Scientist: The target is the ribosomal silencing factor RsfS: MQNEELVQLAVAALEDMKAKDITVIDVRGKTSVTDFMVIASGTSSRHVKSLADNVLEKVKEQGVRPIGSEGLDSGEWALLDLGDVVVHAMQVATRQFYDLERLWQGAEQSRAQHGGTQGYEPPDFDKE

The starting nanobody, numbered sequentially rather than by an antibody scheme, is: QVQLVESGGGLVQPGGSLRLSCAASGSNFSSRVMGWYRQAPGKQRELVAHINTRGNTRYADSVKGRFTISRDNAKNTVYLQMNSLKPEDTAVYYCNEDEMFRLVRRVLGLPTFDSWGQGTQVTVSS

The two are predicted to dock like this:
Amino acid sequence: MQNEELVQLAVAALEDMKAKDITVIDVRGKTSVTDFMVIASGTSSRHVKSLADNVLEKVKEQGVRPIGSEGLDSGEWALLDLGDVVVHAMQVATRQFYDLERLWQGAEQSRAQHGGTQGYEPPDFDKE
Amino acid sequence: QVQLVESGGGLVQPGGSLRLSCAASGSNFSSRVMGWYRQAPGKQRELVAHINTRGNTRYADSVKGRFTISRDNAKNTVYLQMNSLKPEDTAVYYCNEDEMFRLVRRVLGLPTFDSWGQGTQVTVSS
Repeated sequence: MQNEELVQLAVAALEDMKAKDITVIDVRGKTSVTDFMVIASGTSSRHVKSLADNVLEKVKEQGVRPIGSEGLDSGEWALLDLGDVVVHAMQVATRQFYDLERLWQGAEQSRAQHGGTQGYEPPDFDKE
Repeated sequence: QVQLVESGGGLVQPGGSLRLSCAASGSNFSSRVMGWYRQAPGKQRELVAHINTRGNTRYADSVKGRFTISRDNAKNTVYLQMNSLKPEDTAVYYCNEDEMFRLVRRVLGLPTFDSWGQGTQVTVSS
């Protein structure tokens, strides 16, 4: 399945279960191991779990085998590694606390400015 | 390479206080969600507190109201102020990047802190 089709499938599965604030981040060029990050909010641990379970169900119905999942039992933050797409279903407060969009922009920008170490250029991190 | 060095542990009476420090060497400290963890003998390592890049904090229920995590990005240091200590707080305390944040970085092929420091022992006994 093409990675854009996988994104659309994951987004549709999240919408089915009334996810809030679905955001798709293109990370091609920022890492070589995945293409897109999909982030969505749930209103409770139960809602987060149902979001993640439906994504897993819908991708498996289309023959996609998830590489892994974490956090389904707690429902605070479920992470689904689908290979070309990584899905995060998070409670609103947890999503705000972690601010995953900052992971990419601040770190990559600082690395490029400072040339990297080992892993890389700036004082802020990498594909280390 | 990032190294994490914990300090400030010791032996205290119940009700006492200690302040732990964690010095990080290397780059990008200010962009990391950092945490304090503890491991009592025979138990799994557990998150005690974590602090995001903006200084917002979250705590385990068992320490809420007694412990305060803070950071000084200019010194690449994370602190844990521990008040009203109880025997149940006896453990080796470690700092590291938040484990869930680290997992996200690993899944995305970004560098992670794969090693723990030696930790600092806190013993609360009469």

Where does it sit?

Colleague: Its CDR2 gathers around target Phe97, while CDR3 covers target Trp77, Tyr98, Leu103 and Trp104. All structures and outcomes here are computed, not measured.

Scientist: Binder Arg105, in CDR3, rests against target Leu103. What does R105I do?

Colleague: It is predicted to be tolerated, and the starting design stays. Isoleucine keeps that contact and reaches target Phe125, so the charge seems dispensable here.

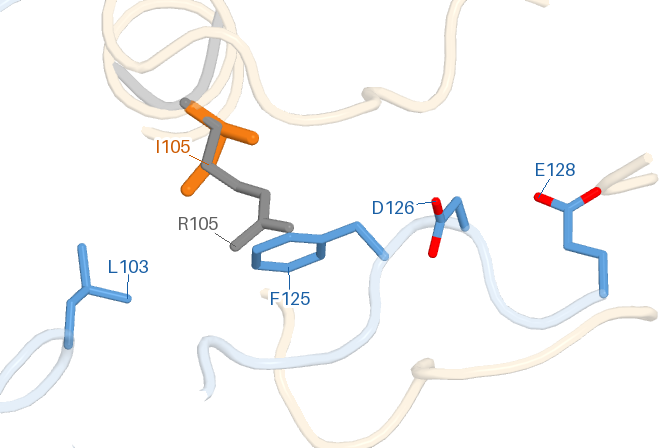
R105I near target Leu103 and Phe125, with the old side chain gray, the new one orange and target residues blue. Here and below, any dashes link polar atoms that lie close in one sampled model; the discussion ignores those that don't recur across predictions.

Scientist: What about T53S/E99V/M100K? Binder Thr53 in CDR2 grazes target Arg102. In CDR3, Glu99 has no stable partner and Met100 lies against target Trp77.

Colleague: This outperforms the start in silico and becomes the best design so far. The pose shifts, and Lys100 forms a salt bridge with target Glu76 while packing on Trp77 and Phe125. Ser53 and Val99 make no lasting contact. Lysine plausibly suits an acid beside aromatic rings, but this design cannot separate the three substitutions.

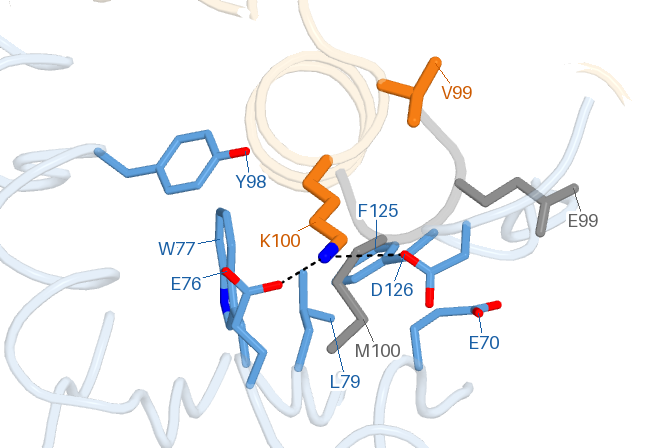
M100K and E99V with target Glu76, Trp77 and Phe125.

Scientist: Binder Leu103, in CDR3, now touches target Glu70, Leu79, Tyr120, Pro123 and Phe125. How does L103H fare?

Colleague: Computed binding goes up, so it is carried forward. Histidine hydrogen-bonds to target Tyr120 and packs against Pro122, Pro123 and Phe125. Binder Lys100 gains a hydrogen bond to the backbone of target Lys127, and binder Asn28 one to target Glu108. A flat, polar ring may help hold the target's C-terminal tail in place.

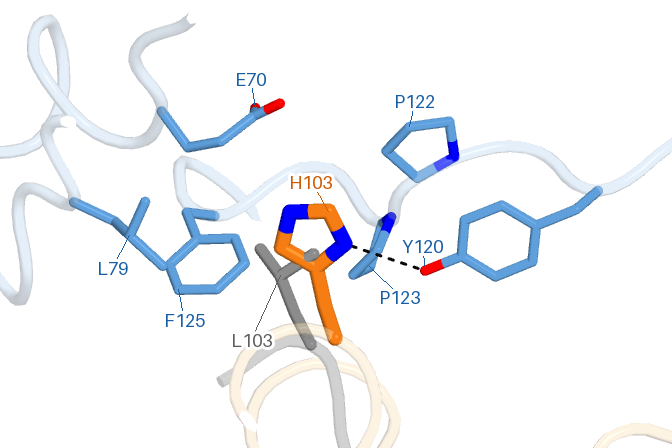
L103H with target Tyr120, Pro122, Pro123 and Phe125.

Scientist: In CDR2, Asn52 packs on target Phe97 and hydrogen-bonds to its backbone. And N52Q?

Colleague: It is predicted to be highly damaging. Glutamine keeps those contacts and even bonds to the backbone of target Tyr98, but binder Arg54 loses its bond to target Gln96, and binder Val33 leaves Tyr98. The longer side chain probably disturbs its neighbours' fit.

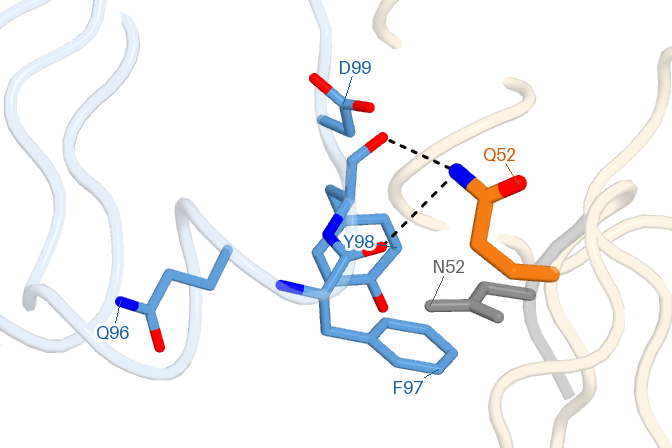
N52Q beside target Gln96, Phe97 and Tyr98.

Scientist: Asn28, in CDR1, has that hydrogen bond to target Glu108. What happens with N28F?

Colleague: Computed binding holds about level, and asparagine stays. The ring lies against target Ala107 and Glu108, while binder Arg106 picks up a bond to the backbone of target Gly116. These contacts may offset the lost bond.

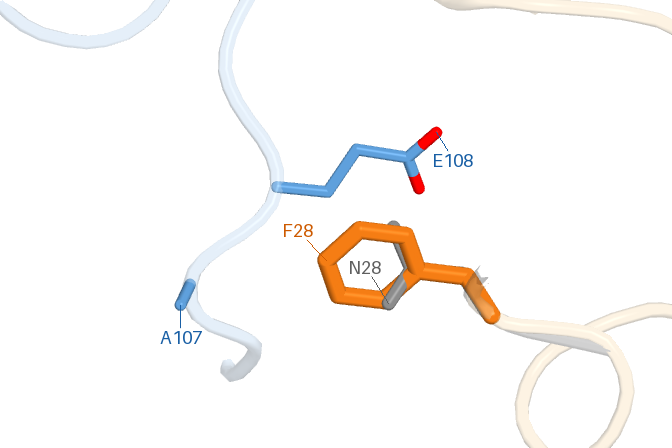
N28F beside target Ala107 and Glu108.

Scientist: Binder Lys100 pairs with target Glu76, packs on Trp77 and Phe125, and bonds to the backbone of Phe125 and Lys127. What does K100L give?

Colleague: It is expected to reduce affinity sharply. No reliable pose emerges, so there are no new contacts to interpret. Leucine lacks lysine's reach and polar tip, which may be the reason.

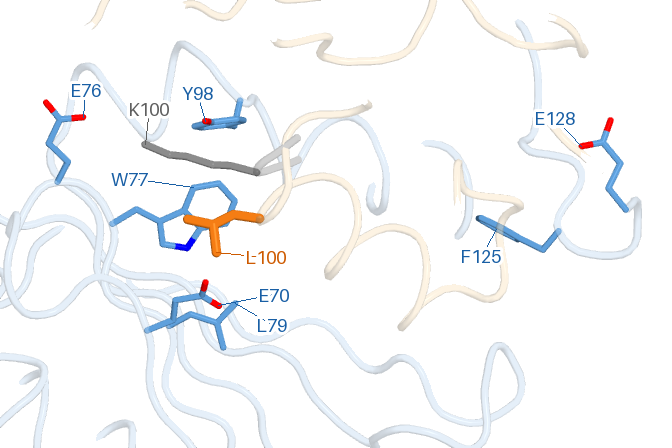
K100L with target Glu76, Trp77 and Phe125.

Scientist: Binder His103 bonds to target Tyr120 and sits against Pro122, Pro123 and Phe125. How about H103M?

Colleague: That underperforms badly in silico. The pose moves, and methionine touches target Glu70 instead of the tail. Binder Leu47, in the framework, also loses target Glu128. A flexible chain apparently cannot replace the ring and its hydrogen bond.

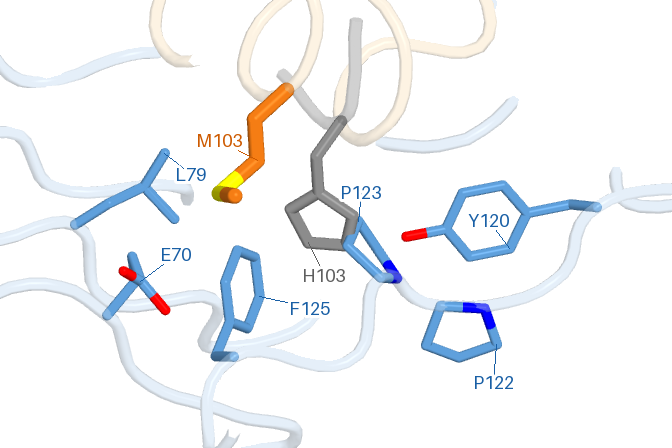
H103M with target Glu70, Tyr120 and Phe125.

Scientist: Back to binder Asn52, on the ring and backbone of target Phe97. What does N52D do?

Colleague: Computed binding goes down steeply. Aspartate finds no stable partner, and binder Leu108 and Leu110 lose target Met37 and Leu103, respectively. It has asparagine's size but cannot donate a side-chain hydrogen bond. Together with N52Q, this suggests that both length and chemistry matter.

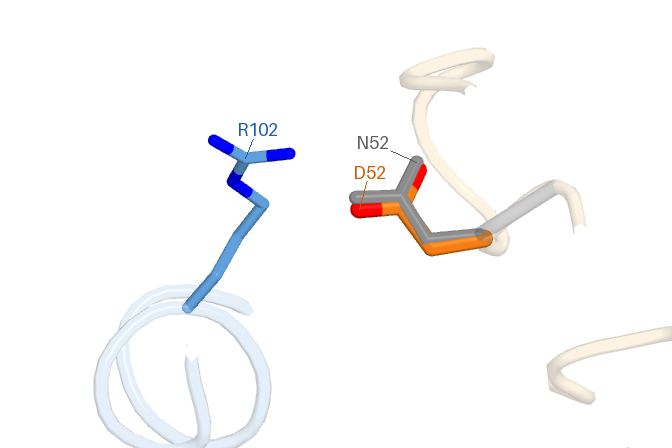
N52D with target Arg102, the old binder overlaid on the new pose.

Scientist: Binder Leu108, in CDR3, packs on target Met37 and Trp104, and its backbone bonds to Thr31. And L108R?

Colleague: The prediction is a severe loss of affinity. Arginine keeps target Thr31 and Trp104, and both packs on Leu103 and bonds to its backbone, but Met37 is lost and the pose shifts. A long, charged side chain probably fits this hydrophobic patch poorly.

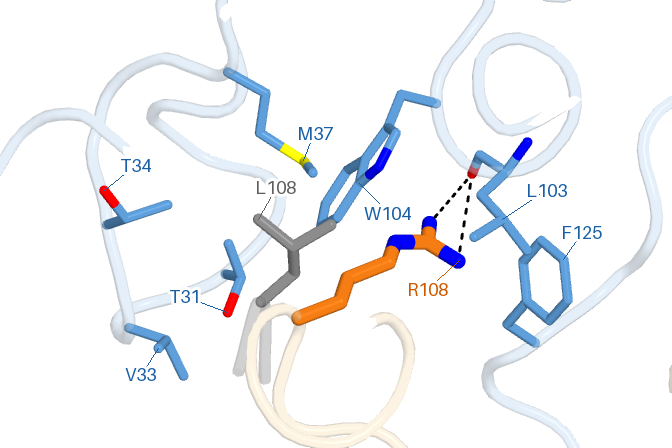
L108R among target Thr31, Met37, Leu103 and Trp104.

Scientist: Phe101, also in CDR3, lies against target Tyr98 and Leu103. What comes of F101M?

Colleague: It is predicted to be advantageous and gives the best design so far. Methionine keeps both contacts and adds target Leu100, perhaps because it can bend where a ring cannot. Binder Ser53 now bonds to target Arg102, and binder Val107 and Leu108 reach target Asp81 and Val86, respectively. The gain comes despite Lys100 losing its salt bridge to target Glu76.

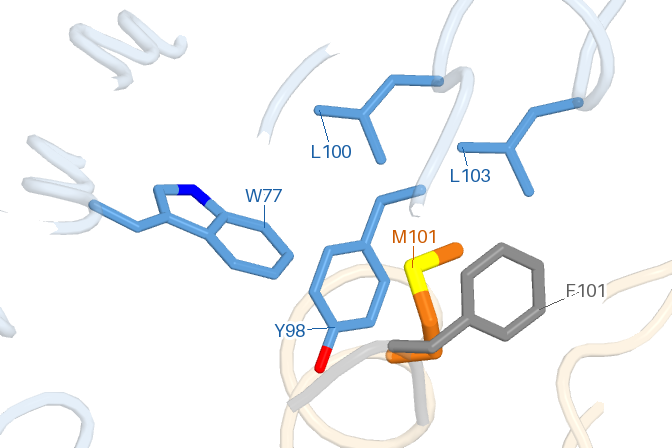
F101M against target Tyr98, Leu100 and Leu103.

Scientist: Binder Lys100 still packs on target Trp77 and Phe125 and bonds to the tail's backbone. What if K100M restores the original residue?

Colleague: It underperforms in silico, so lysine stays. In a shifted pose, methionine packs on target Glu70 and Trp77, and binder His103 loses its bond to target Tyr120. Since the salt bridge is already absent, lysine's value probably lies in holding the tail.

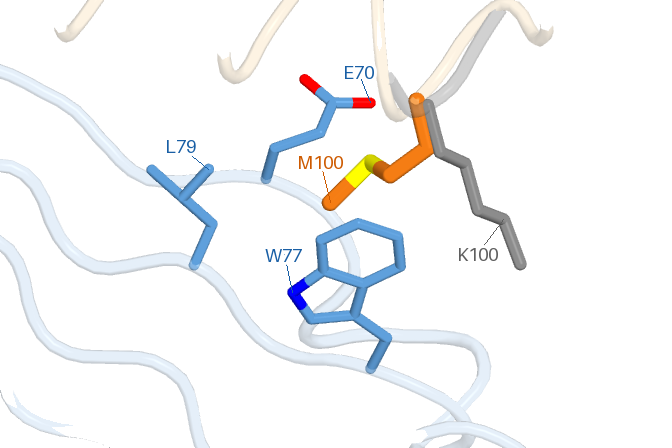
K100M with target Glu70, Trp77 and Leu79, the old binder overlaid on the new pose.

Scientist: Consider I51T/D98V/P111S. Ile51 in CDR2 brushes target Phe97. In CDR3, Asp98 packs on and hydrogen-bonds to target Tyr98, while Pro111 grazes target Gln109 and Arg111.

Colleague: Together they are predicted to be very damaging. The pose changes, Thr51 still only brushes target Phe97, Val98 hardly reaches target Tyr98, and Ser111 has no steady partner. Losing the aspartate's bond or the proline's stiffness could contribute, but no single substitution can be blamed.

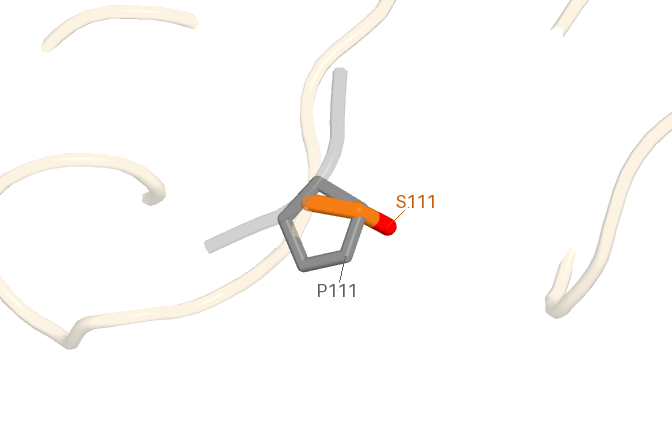
P111S with the old binder overlaid on the new pose and no target residue close enough to draw.

Scientist: What about K100P, replacing the lysine that touches target Trp77, Phe125 and Lys127?

Colleague: Computed binding falls a long way. Proline packs on target Trp77 and Tyr98 but misses the tail, and in the altered pose binder Met101 leaves Tyr98. Like leucine and methionine, proline lacks a hydrogen-bonding tip, and it may also distort the loop.

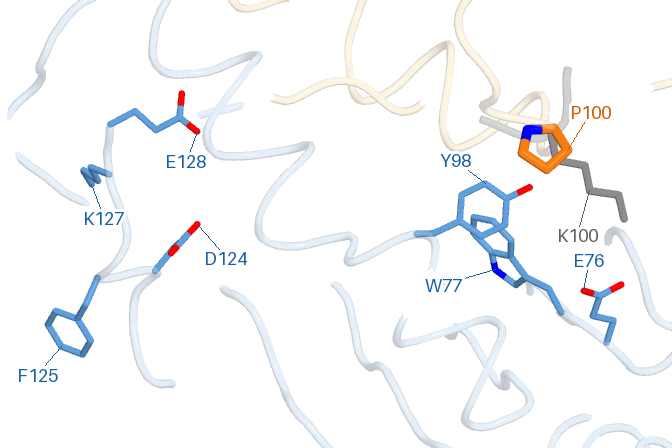
K100P with target Trp77, Tyr98, Phe125 and Lys127.

Scientist: Binder Val99 now rests on target Pro123. Does V99I change anything?

Colleague: It is about neutral in silico, so valine remains. Isoleucine makes the same contact, and binder Lys100 regains target Glu76 while Asn28 loses its bond to target Glu108. Either branched hydrophobic residue seems to serve.

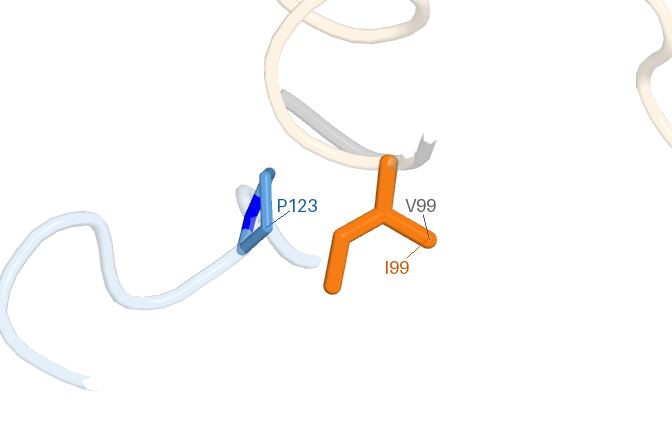
V99I beside target Pro123.

Scientist: Asn56, in CDR2, leans on target Phe97. And N56V?

Colleague: Affinity is expected to stay much the same, and the substitution is not kept. Valine packs on the same ring, which suggests this position needs no amide.

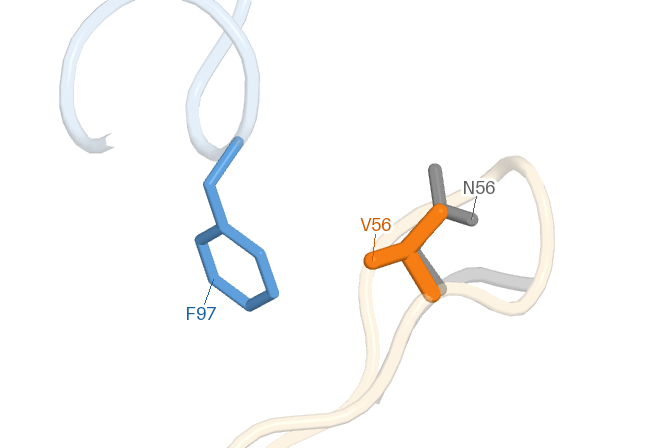
N56V beside target Phe97.

Scientist: Binder Ser53 hydrogen-bonds to target Arg102. How does S53P do?

Colleague: It is predicted to be tolerated, without displacing serine. Proline packs against that arginine instead. Binder Arg105 loses a salt bridge to target Glu108, and binder Arg106 lets go of target His114, so these contacts appear to matter little.

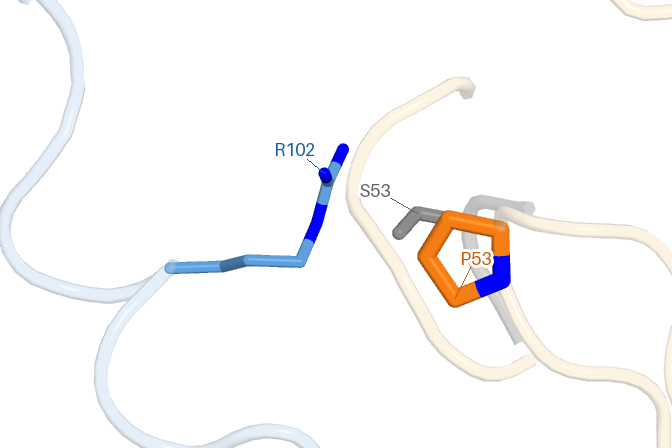
S53P beside target Arg102.

Scientist: What about D98N/V99I/M101I? Binder Asp98 bonds to target Tyr98, Val99 touches target Pro123, and Met101 packs on target Tyr98, Leu100 and Leu103.

Colleague: Computed binding barely moves, and the best design so far stands. Asn98 only grazes target Tyr98, Ile99 keeps Pro123, and Ile101 retains just Tyr98. The contacts don't explain why these losses cost so little, but the aspartate's bond looks dispensable in this combination.

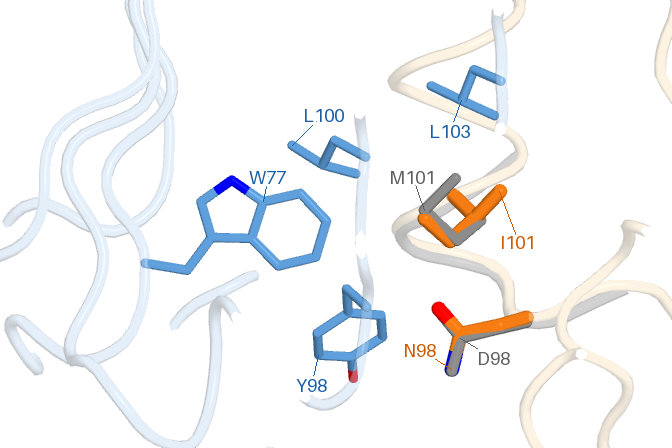
M101I and D98N with target Tyr98, Leu100 and Leu103.

Scientist: And V99P/K100P/H103I? Binder Val99 touches target Pro123, Lys100 holds Trp77, Phe125 and Lys127, and His103 bonds to Tyr120 and packs along the tail.

Colleague: It underperforms by a wide margin in silico. The pose shifts, leaving Pro99 without a stable partner, Pro100 on target Trp77 and Ile103 on target Glu70. None of them holds the tail, a likely cause, though K100P alone is already predicted to be highly damaging.

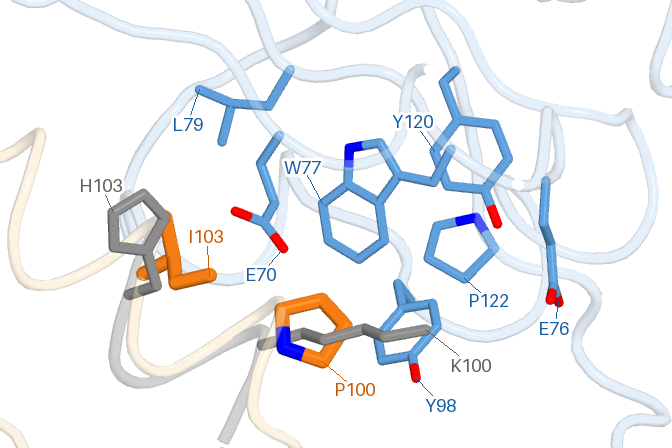
H103I and K100P with target Glu70, Trp77 and Tyr120.

Scientist: Which design comes out best overall?

Colleague: The one carrying T53S/E99V/M100K/F101M/L103H, which far outperforms the start in silico and has a confidently predicted interface: QVQLVESGGGLVQPGGSLRLSCAASGSNFSSRVMGWYRQAPGKQRELVAHINSRGNTRYADSVKGRFTISRDNAKNTVYLQMNSLKPEDTAVYYCNEDVKMRHVRRVLGLPTFDSWGQGTQVTVSS

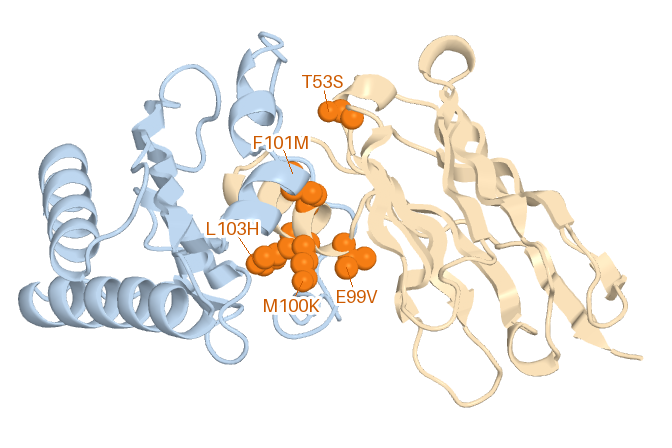
The final complex, with the target pale blue, the binder pale orange and side chains that differ from the start as orange spheres.

Scientist: So what does this target want from a binder?

Colleague: The predictions favor a CDR3 that holds the target's tail, with Lys100 bonding to its backbone and His103 placing a polar ring by target Tyr120. They favor flexible, hydrophobic Met101 against target Tyr98, Leu100 and Leu103, and hydrophobic Leu108 against target Met37 and Trp104. In CDR2, they favor the short, neutral amide of Asn52 at the backbone of target Phe97.

Binder positions 28, 53, 56, 99 and 105 accept the alternatives tried. The changes to avoid, on these predictions, are nonpolar replacements at 100 or 103, a longer or acidic residue at 52, and arginine at 108.